A tryptophan sits in a loop of the target, a copper-binding protein from a Betaproteobacteria bacterium, beside methionine-bearing strands that the starting nanobody lies against. The structures and binding outcomes that follow all come from computation rather than measurement.

Target: MEMKGVGADKKSEAQSHKGIGTVKKIDPASGKVTIAHGPIATMKWPAMNMTFTVKDKALLGKFSQDKKVEFEFVEQGSDYLITSVK

Starting nanobody: QVQLQESGGGLVQPGGSLRLSCAASGSVSSVNPFGWYRQDPGKGRELVALILASGNTGYAGSVKGRFTISRDNAKNTVYLEMSSLKPEDTAVYYCNASRLLRGGRTEHFWGQGTQVTVSS

Numbering runs sequentially along each chain, without an antibody scheme. That tryptophan is W45, and it joins target P46, M48 and M50 in meeting the binder's L47, L50 and L52. Binder T57 and Y59 pair backbones with target T51 and N49, while binder S54 and N56 hydrogen-bond around target D79.

The first variant, T57I+S98R+L100I, gives a large predicted gain and is carried forward. In CDR3, S98 had no steady partner, whereas R98 forms a salt bridge with target E75, and I100 leans more fully on that glutamate. CDR2 position 57 keeps its backbone bond. The charge pair is a plausible cause, though no substitution is isolated.

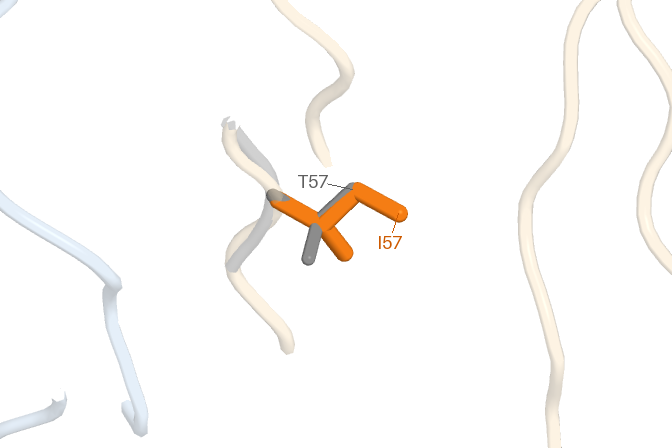
T57I, with no target residue near enough to draw; close-ups show old side chains in gray, new ones in orange and target residues in blue. In every panel, a dashed line is a polar contact in that particular model; the text counts only contacts that most of the models share.

V28T+G104S leaves the modelled interaction about the same. Neither position, in CDR1 and CDR3 respectively, holds a steady target contact before or after, and the best design so far stands.

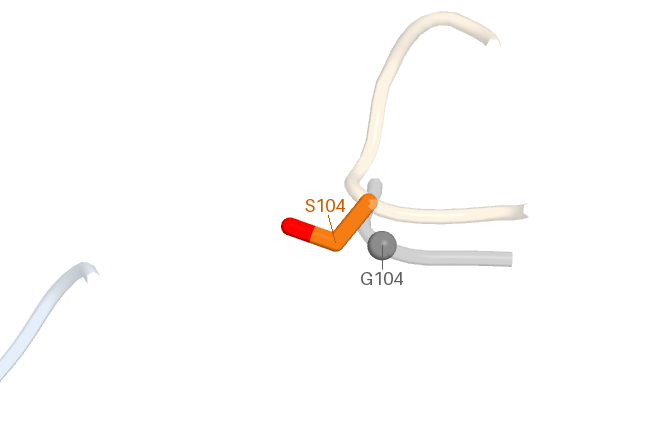
G104S, with no target residue close enough to show.

N56P+I57F+I100P is far less likely to bind, by the model, and yields no reliable pose. Binder N56 had hydrogen-bonded to target K32, T53 and D79. Proline lacks both that side-chain amide and a backbone NH, so it may disrupt this stretch of CDR2, although the other substitutions could contribute.

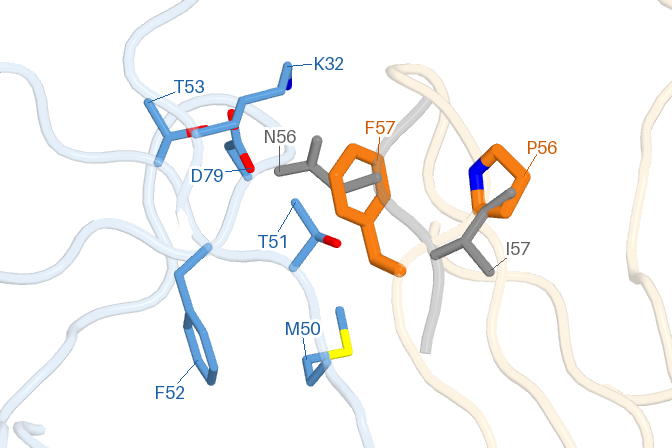
N56P and I57F, overlaid on the earlier pose, near target K32, T51, T53 and D79.

With P33E+I100L the modelled interaction gets stronger, making this the best design so far. In CDR1, P33 only grazed target Y80; E33 hydrogen-bonds to it, as R98 now does too. The restored L100 still rests on target E75. The added bonds may outweigh the cost of placing E33 near that like charge.

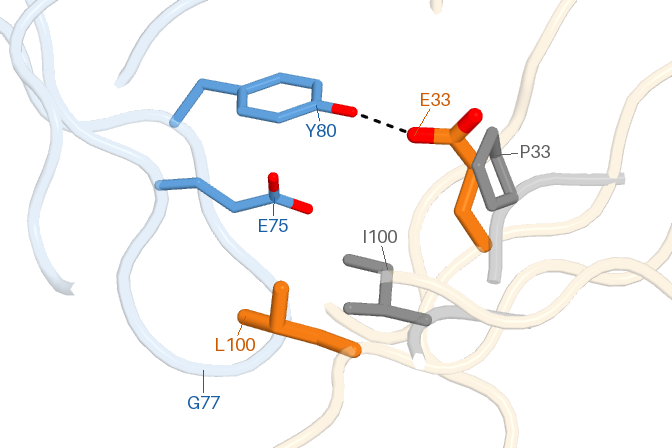
I100L and P33E beside target E75, G77 and Y80.

N32T+G104R+R105Y is expected to reduce affinity sharply. Binder N32 had hydrogen-bonded to target S78 and the G77 backbone, while the shorter threonine merely rests against S78. R104 gains a salt bridge to target D9 and position 105 stays unengaged, so a peripheral charge pair apparently cannot compensate.

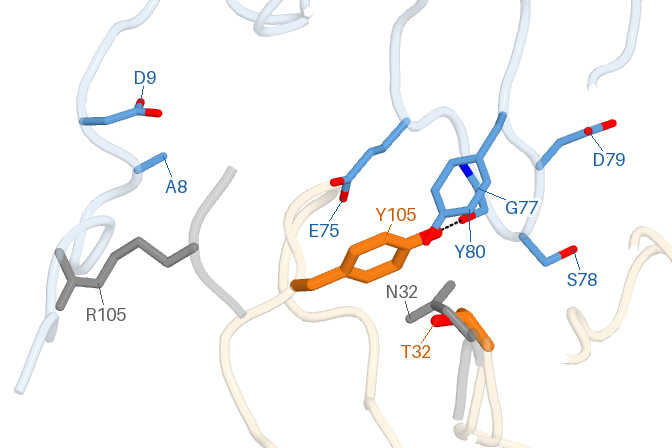
N32T and R105Y with target D9, G77 and S78.

A predicted loss follows G103Y+R105Y. In CDR3, Y103 only brushes target S12, much as glycine did, and Y105 gains contact with target M3. CDR2 also adds backbone hydrogen bonds, so the contacts do not explain the decline.

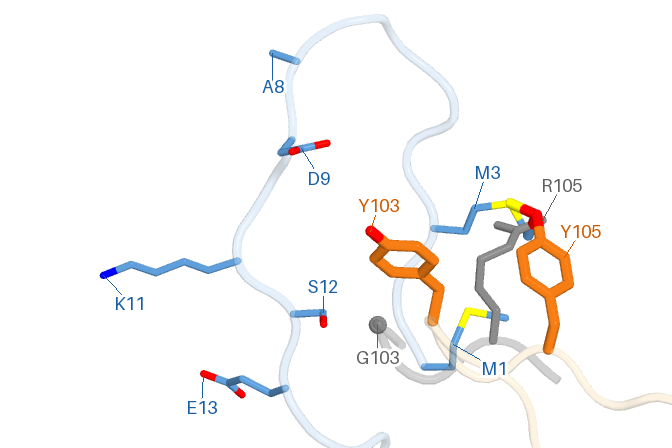
G103Y and R105Y near target M3, S12 and E13.

For N56D+G104L, predicted affinity holds steady. Binder D56 exchanges asparagine's hydrogen bonds for a salt bridge with target K32, but also lies near the acidic D79, so attraction and repulsion may cancel. L104 finds no lasting partner.

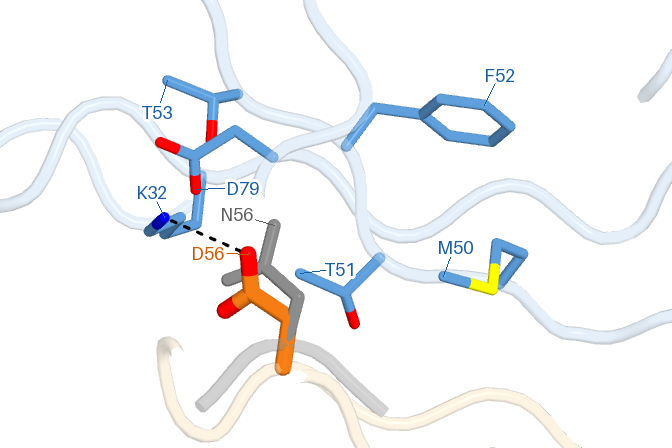
N56D among target K32, T51, T53 and D79.

Y59L+G103Y makes no real difference in the model. Binder L59 keeps the backbone bond to target N49, which needs no aromatic ring, and Y103 again skims target S12. This hints that R105Y drove the earlier loss with G103Y.

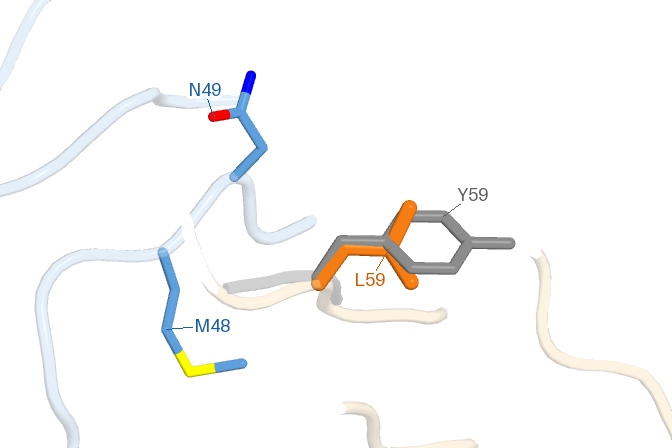
Y59L next to target M48 and N49.

The modelled interaction gets much weaker with S54M+N56M+G103F. The binder's methionines still touch target S78, K32 and D79, but the hydrogen bonds made by S54 and N56 are gone. F103 settles against target E13. Greasy side chains probably suit the charged patch facing CDR2 poorly.

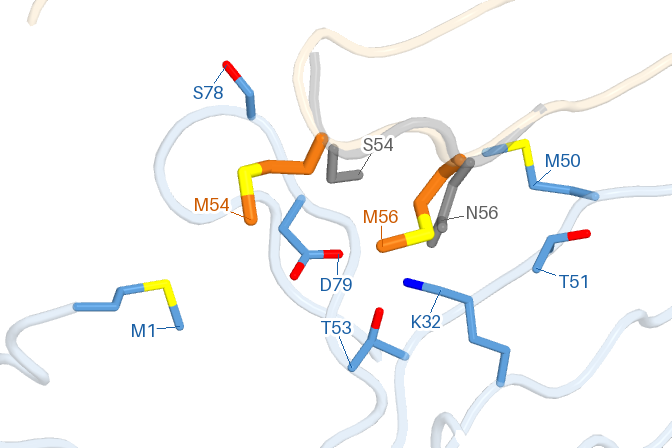
N56M and S54M facing target K32, T53, S78 and D79.

L52F+G104T brings a large predicted loss. Binder L52 lay against target M50, S78, D79 and Y80; phenylalanine keeps M50 and Y80 but shifts toward W45 and M48. Binder E33 loses its bond to target Y80, and N56 its bond to T53, while T104 meets target Q15. The ring may be too bulky to preserve the fit.

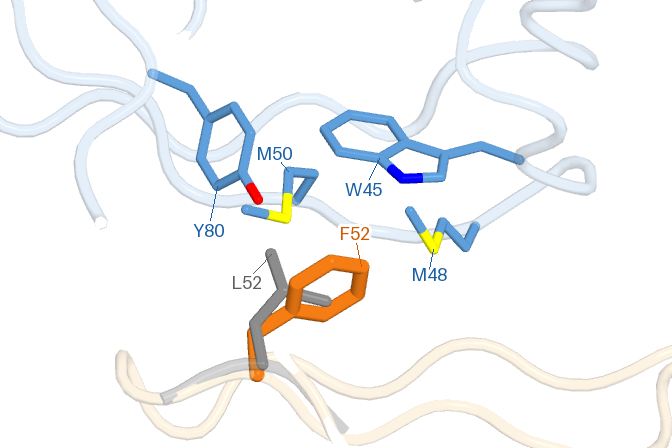
L52F, with the old binder overlaid on the new pose, amid target W45, M48, M50 and Y80.

A53S+S54G+R105G is less likely to bind, by the model. Binder G54 retains backbone pairing with target S78 and adds a bond to K32, but loses serine's additional bond to S78 and its contact with D79. Binder positions 53 and 105 remain marginal. The missing serine side chain or looser loops could be responsible.

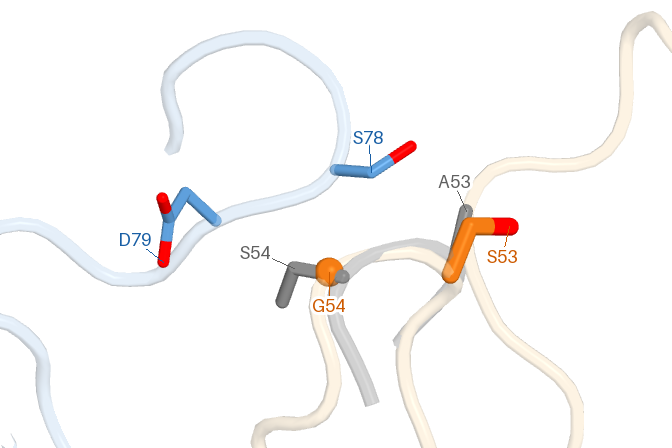
S54G and A53S beside target S78 and D79.

L100Y+G103F+G104S is expected to reduce affinity greatly. Binder Y100 keeps leucine's contact with target E75, reaches G77 and hydrogen-bonds to Y80. S104 bonds to the target's Q15 backbone, and F103 remains peripheral. Framework K64 loses contact with target N49, but the contacts offer little explanation for so large a drop.

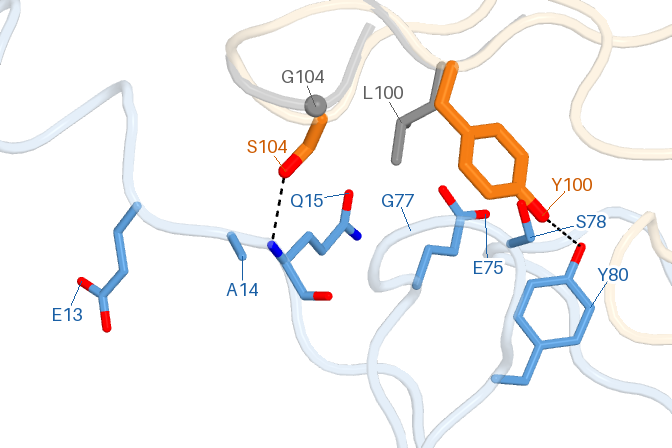
L100Y and G104S with target Q15, E75, G77 and Y80.

For L50F+R98N the predicted loss is severe, and no dependable pose emerges. Binder L50 had nestled against target W45 and M48, where a ring may crowd the interface. Asparagine at 98 is also uncharged and probably too short to replace arginine's links to target E75 and Y80.

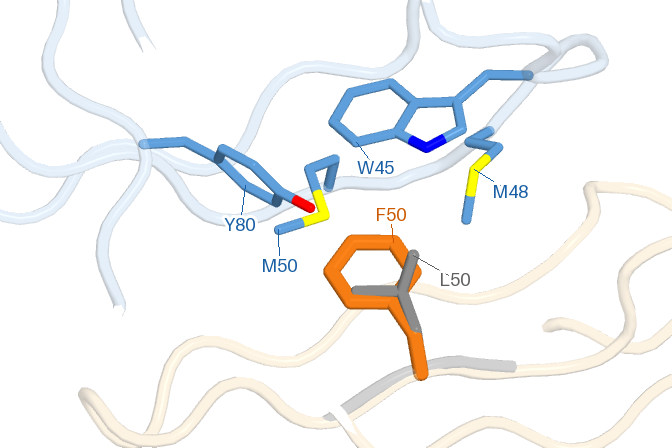
L50F, overlaid on the earlier pose, near target W45, M48, M50 and Y80.

L52W+Y59M makes the modelled interaction far weaker. Binder W52 gives up target M50 and reaches toward E75, while M59 preserves the backbone bond to target N49. Since position 59 tolerated leucine, and phenylalanine at 52 also accompanied a loss, bulk at 52 is the likelier problem.

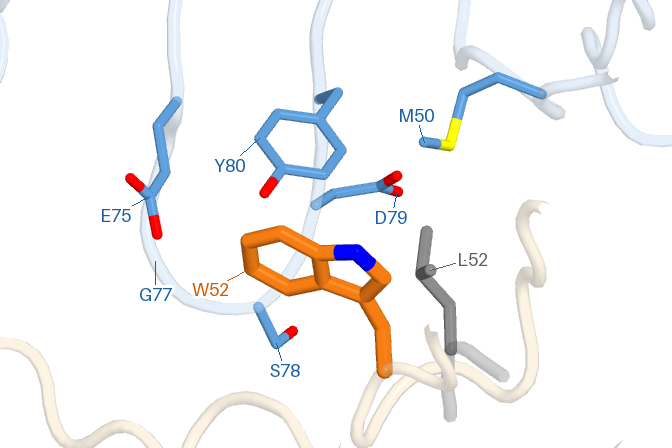
L52W with target M50, E75, D79 and Y80.

N32W+E33F+T106R is expected to enhance affinity and becomes the best design so far. Binder W32 trades asparagine's hydrogen bonds for broad contact with target E75, S78 and Y80. F33 gives up the bond to Y80 but removes a negative charge near E75. Position 106, previously idle, now forms the salt bridge to E75 as R98 loses it. Better surface coverage and charge matching may both help.

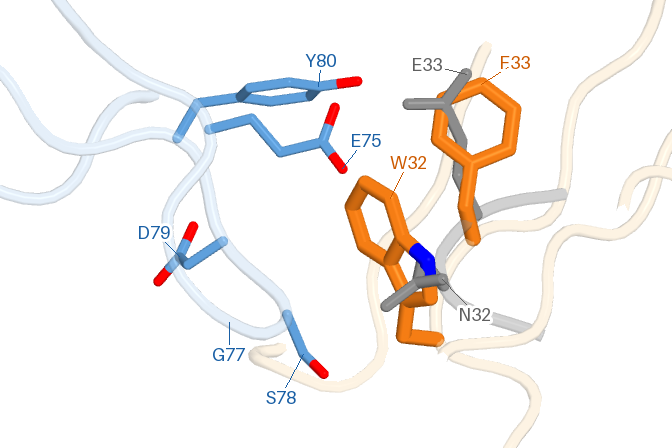
N32W and E33F beside target E75, S78 and Y80.

G58L+Y59F+R106Y is far less likely to bind, by the model, which finds no convincing pose. Binder G58 lay just against target M48, N49 and M50, so leucine may obstruct the backbone pairing on either side. Tyrosine at 106 also cannot replace the salt bridge to target E75.

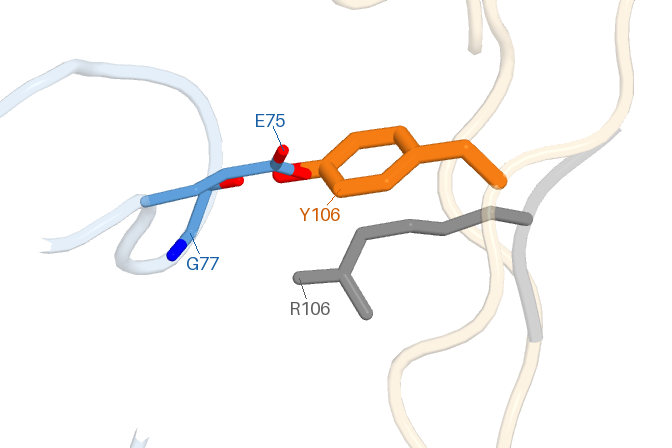
R106Y, overlaid on the earlier pose, near target E75 and G77.

A steep predicted loss comes with W32L+L50F. Binder L32 touches only target S78, giving up E75 and Y80. F50 extends from target M50 to M48 and Y80, yet this is another poor showing for a variant carrying it. Lost coverage at 32 and crowding at 50 are both plausible.

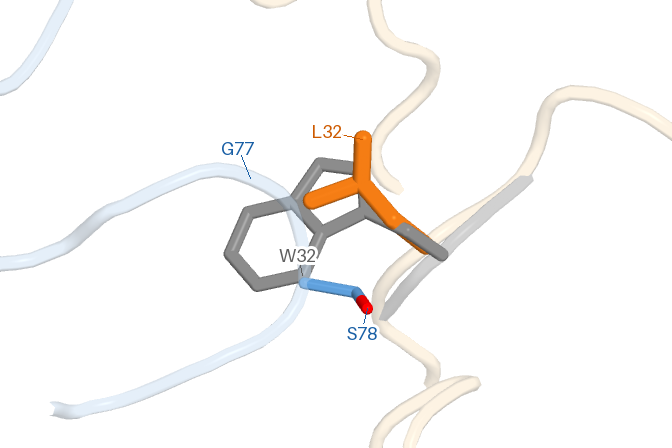
W32L, with the old binder overlaid on the new pose, beside target G77 and S78.

With W32N+F34Y+I57T the modelled interaction weakens greatly. Binder N32 bonds to the target's G77 backbone but abandons tryptophan's broad contact, and L100 and R106 lose packing against target G77 and E75. Position 34 still has no steady partner and 57 keeps its backbone bond, which points tentatively to the missing tryptophan.

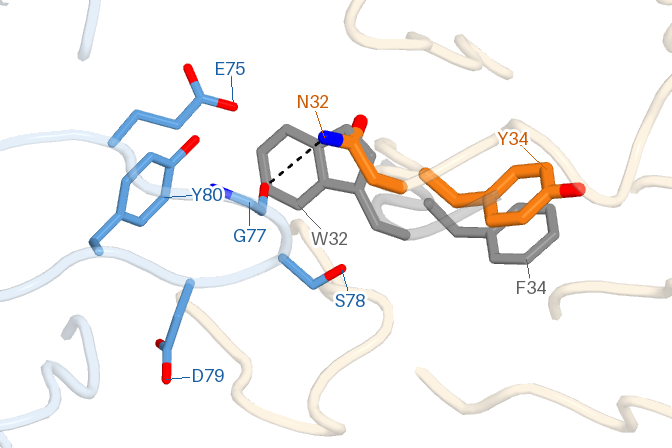
W32N and F34Y with target E75, G77, S78 and Y80.

The best design overall is the one made by N32W+E33F+T106R. Relative to the start it carries N32W+P33F+T57I+S98R+T106R, with a large predicted gain and a confidently modelled interface.

Final nanobody: QVQLQESGGGLVQPGGSLRLSCAASGSVSSVWFFGWYRQDPGKGRELVALILASGNIGYAGSVKGRFTISRDNAKNTVYLEMSSLKPEDTAVYYCNARRLLRGGRREHFWGQGTQVTVSS

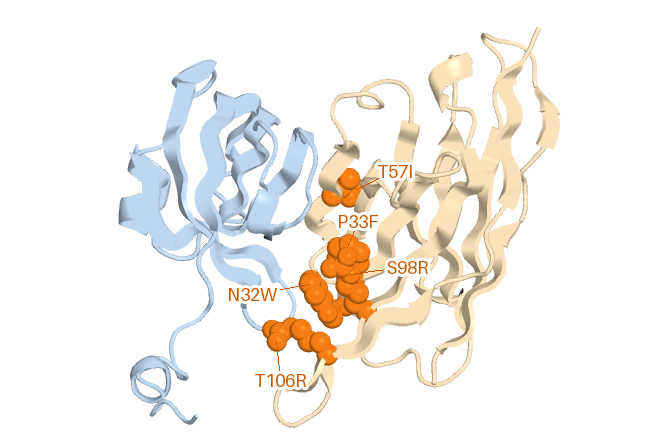
The final complex, with the target pale blue, the binder pale orange and side chains that differ from the start as orange spheres.

The predictions favor a binder that pairs its backbone with target N49 and T51 through positions 59 and 57, keeping glycine between them. They favor leucines at binder 47, 50 and 52 over the surface running from target W45 through M48 and M50 to Y80, and small polar residues at 54 and 56 near target K32 and D79. Around target E75, S78 and Y80, they favor a broad tryptophan at binder 32, leucine at 100 and an arginine within reach of E75, supplied finally by 106.

Because substitutions came in groups, the cautions are inferences too: avoid aromatic rings at binder 50, 52 and 100, proline or methionine in the polar part of CDR2, and bulk at 58. New contacts between binder 103–105 and the target's N-terminal stretch come with no predicted gain.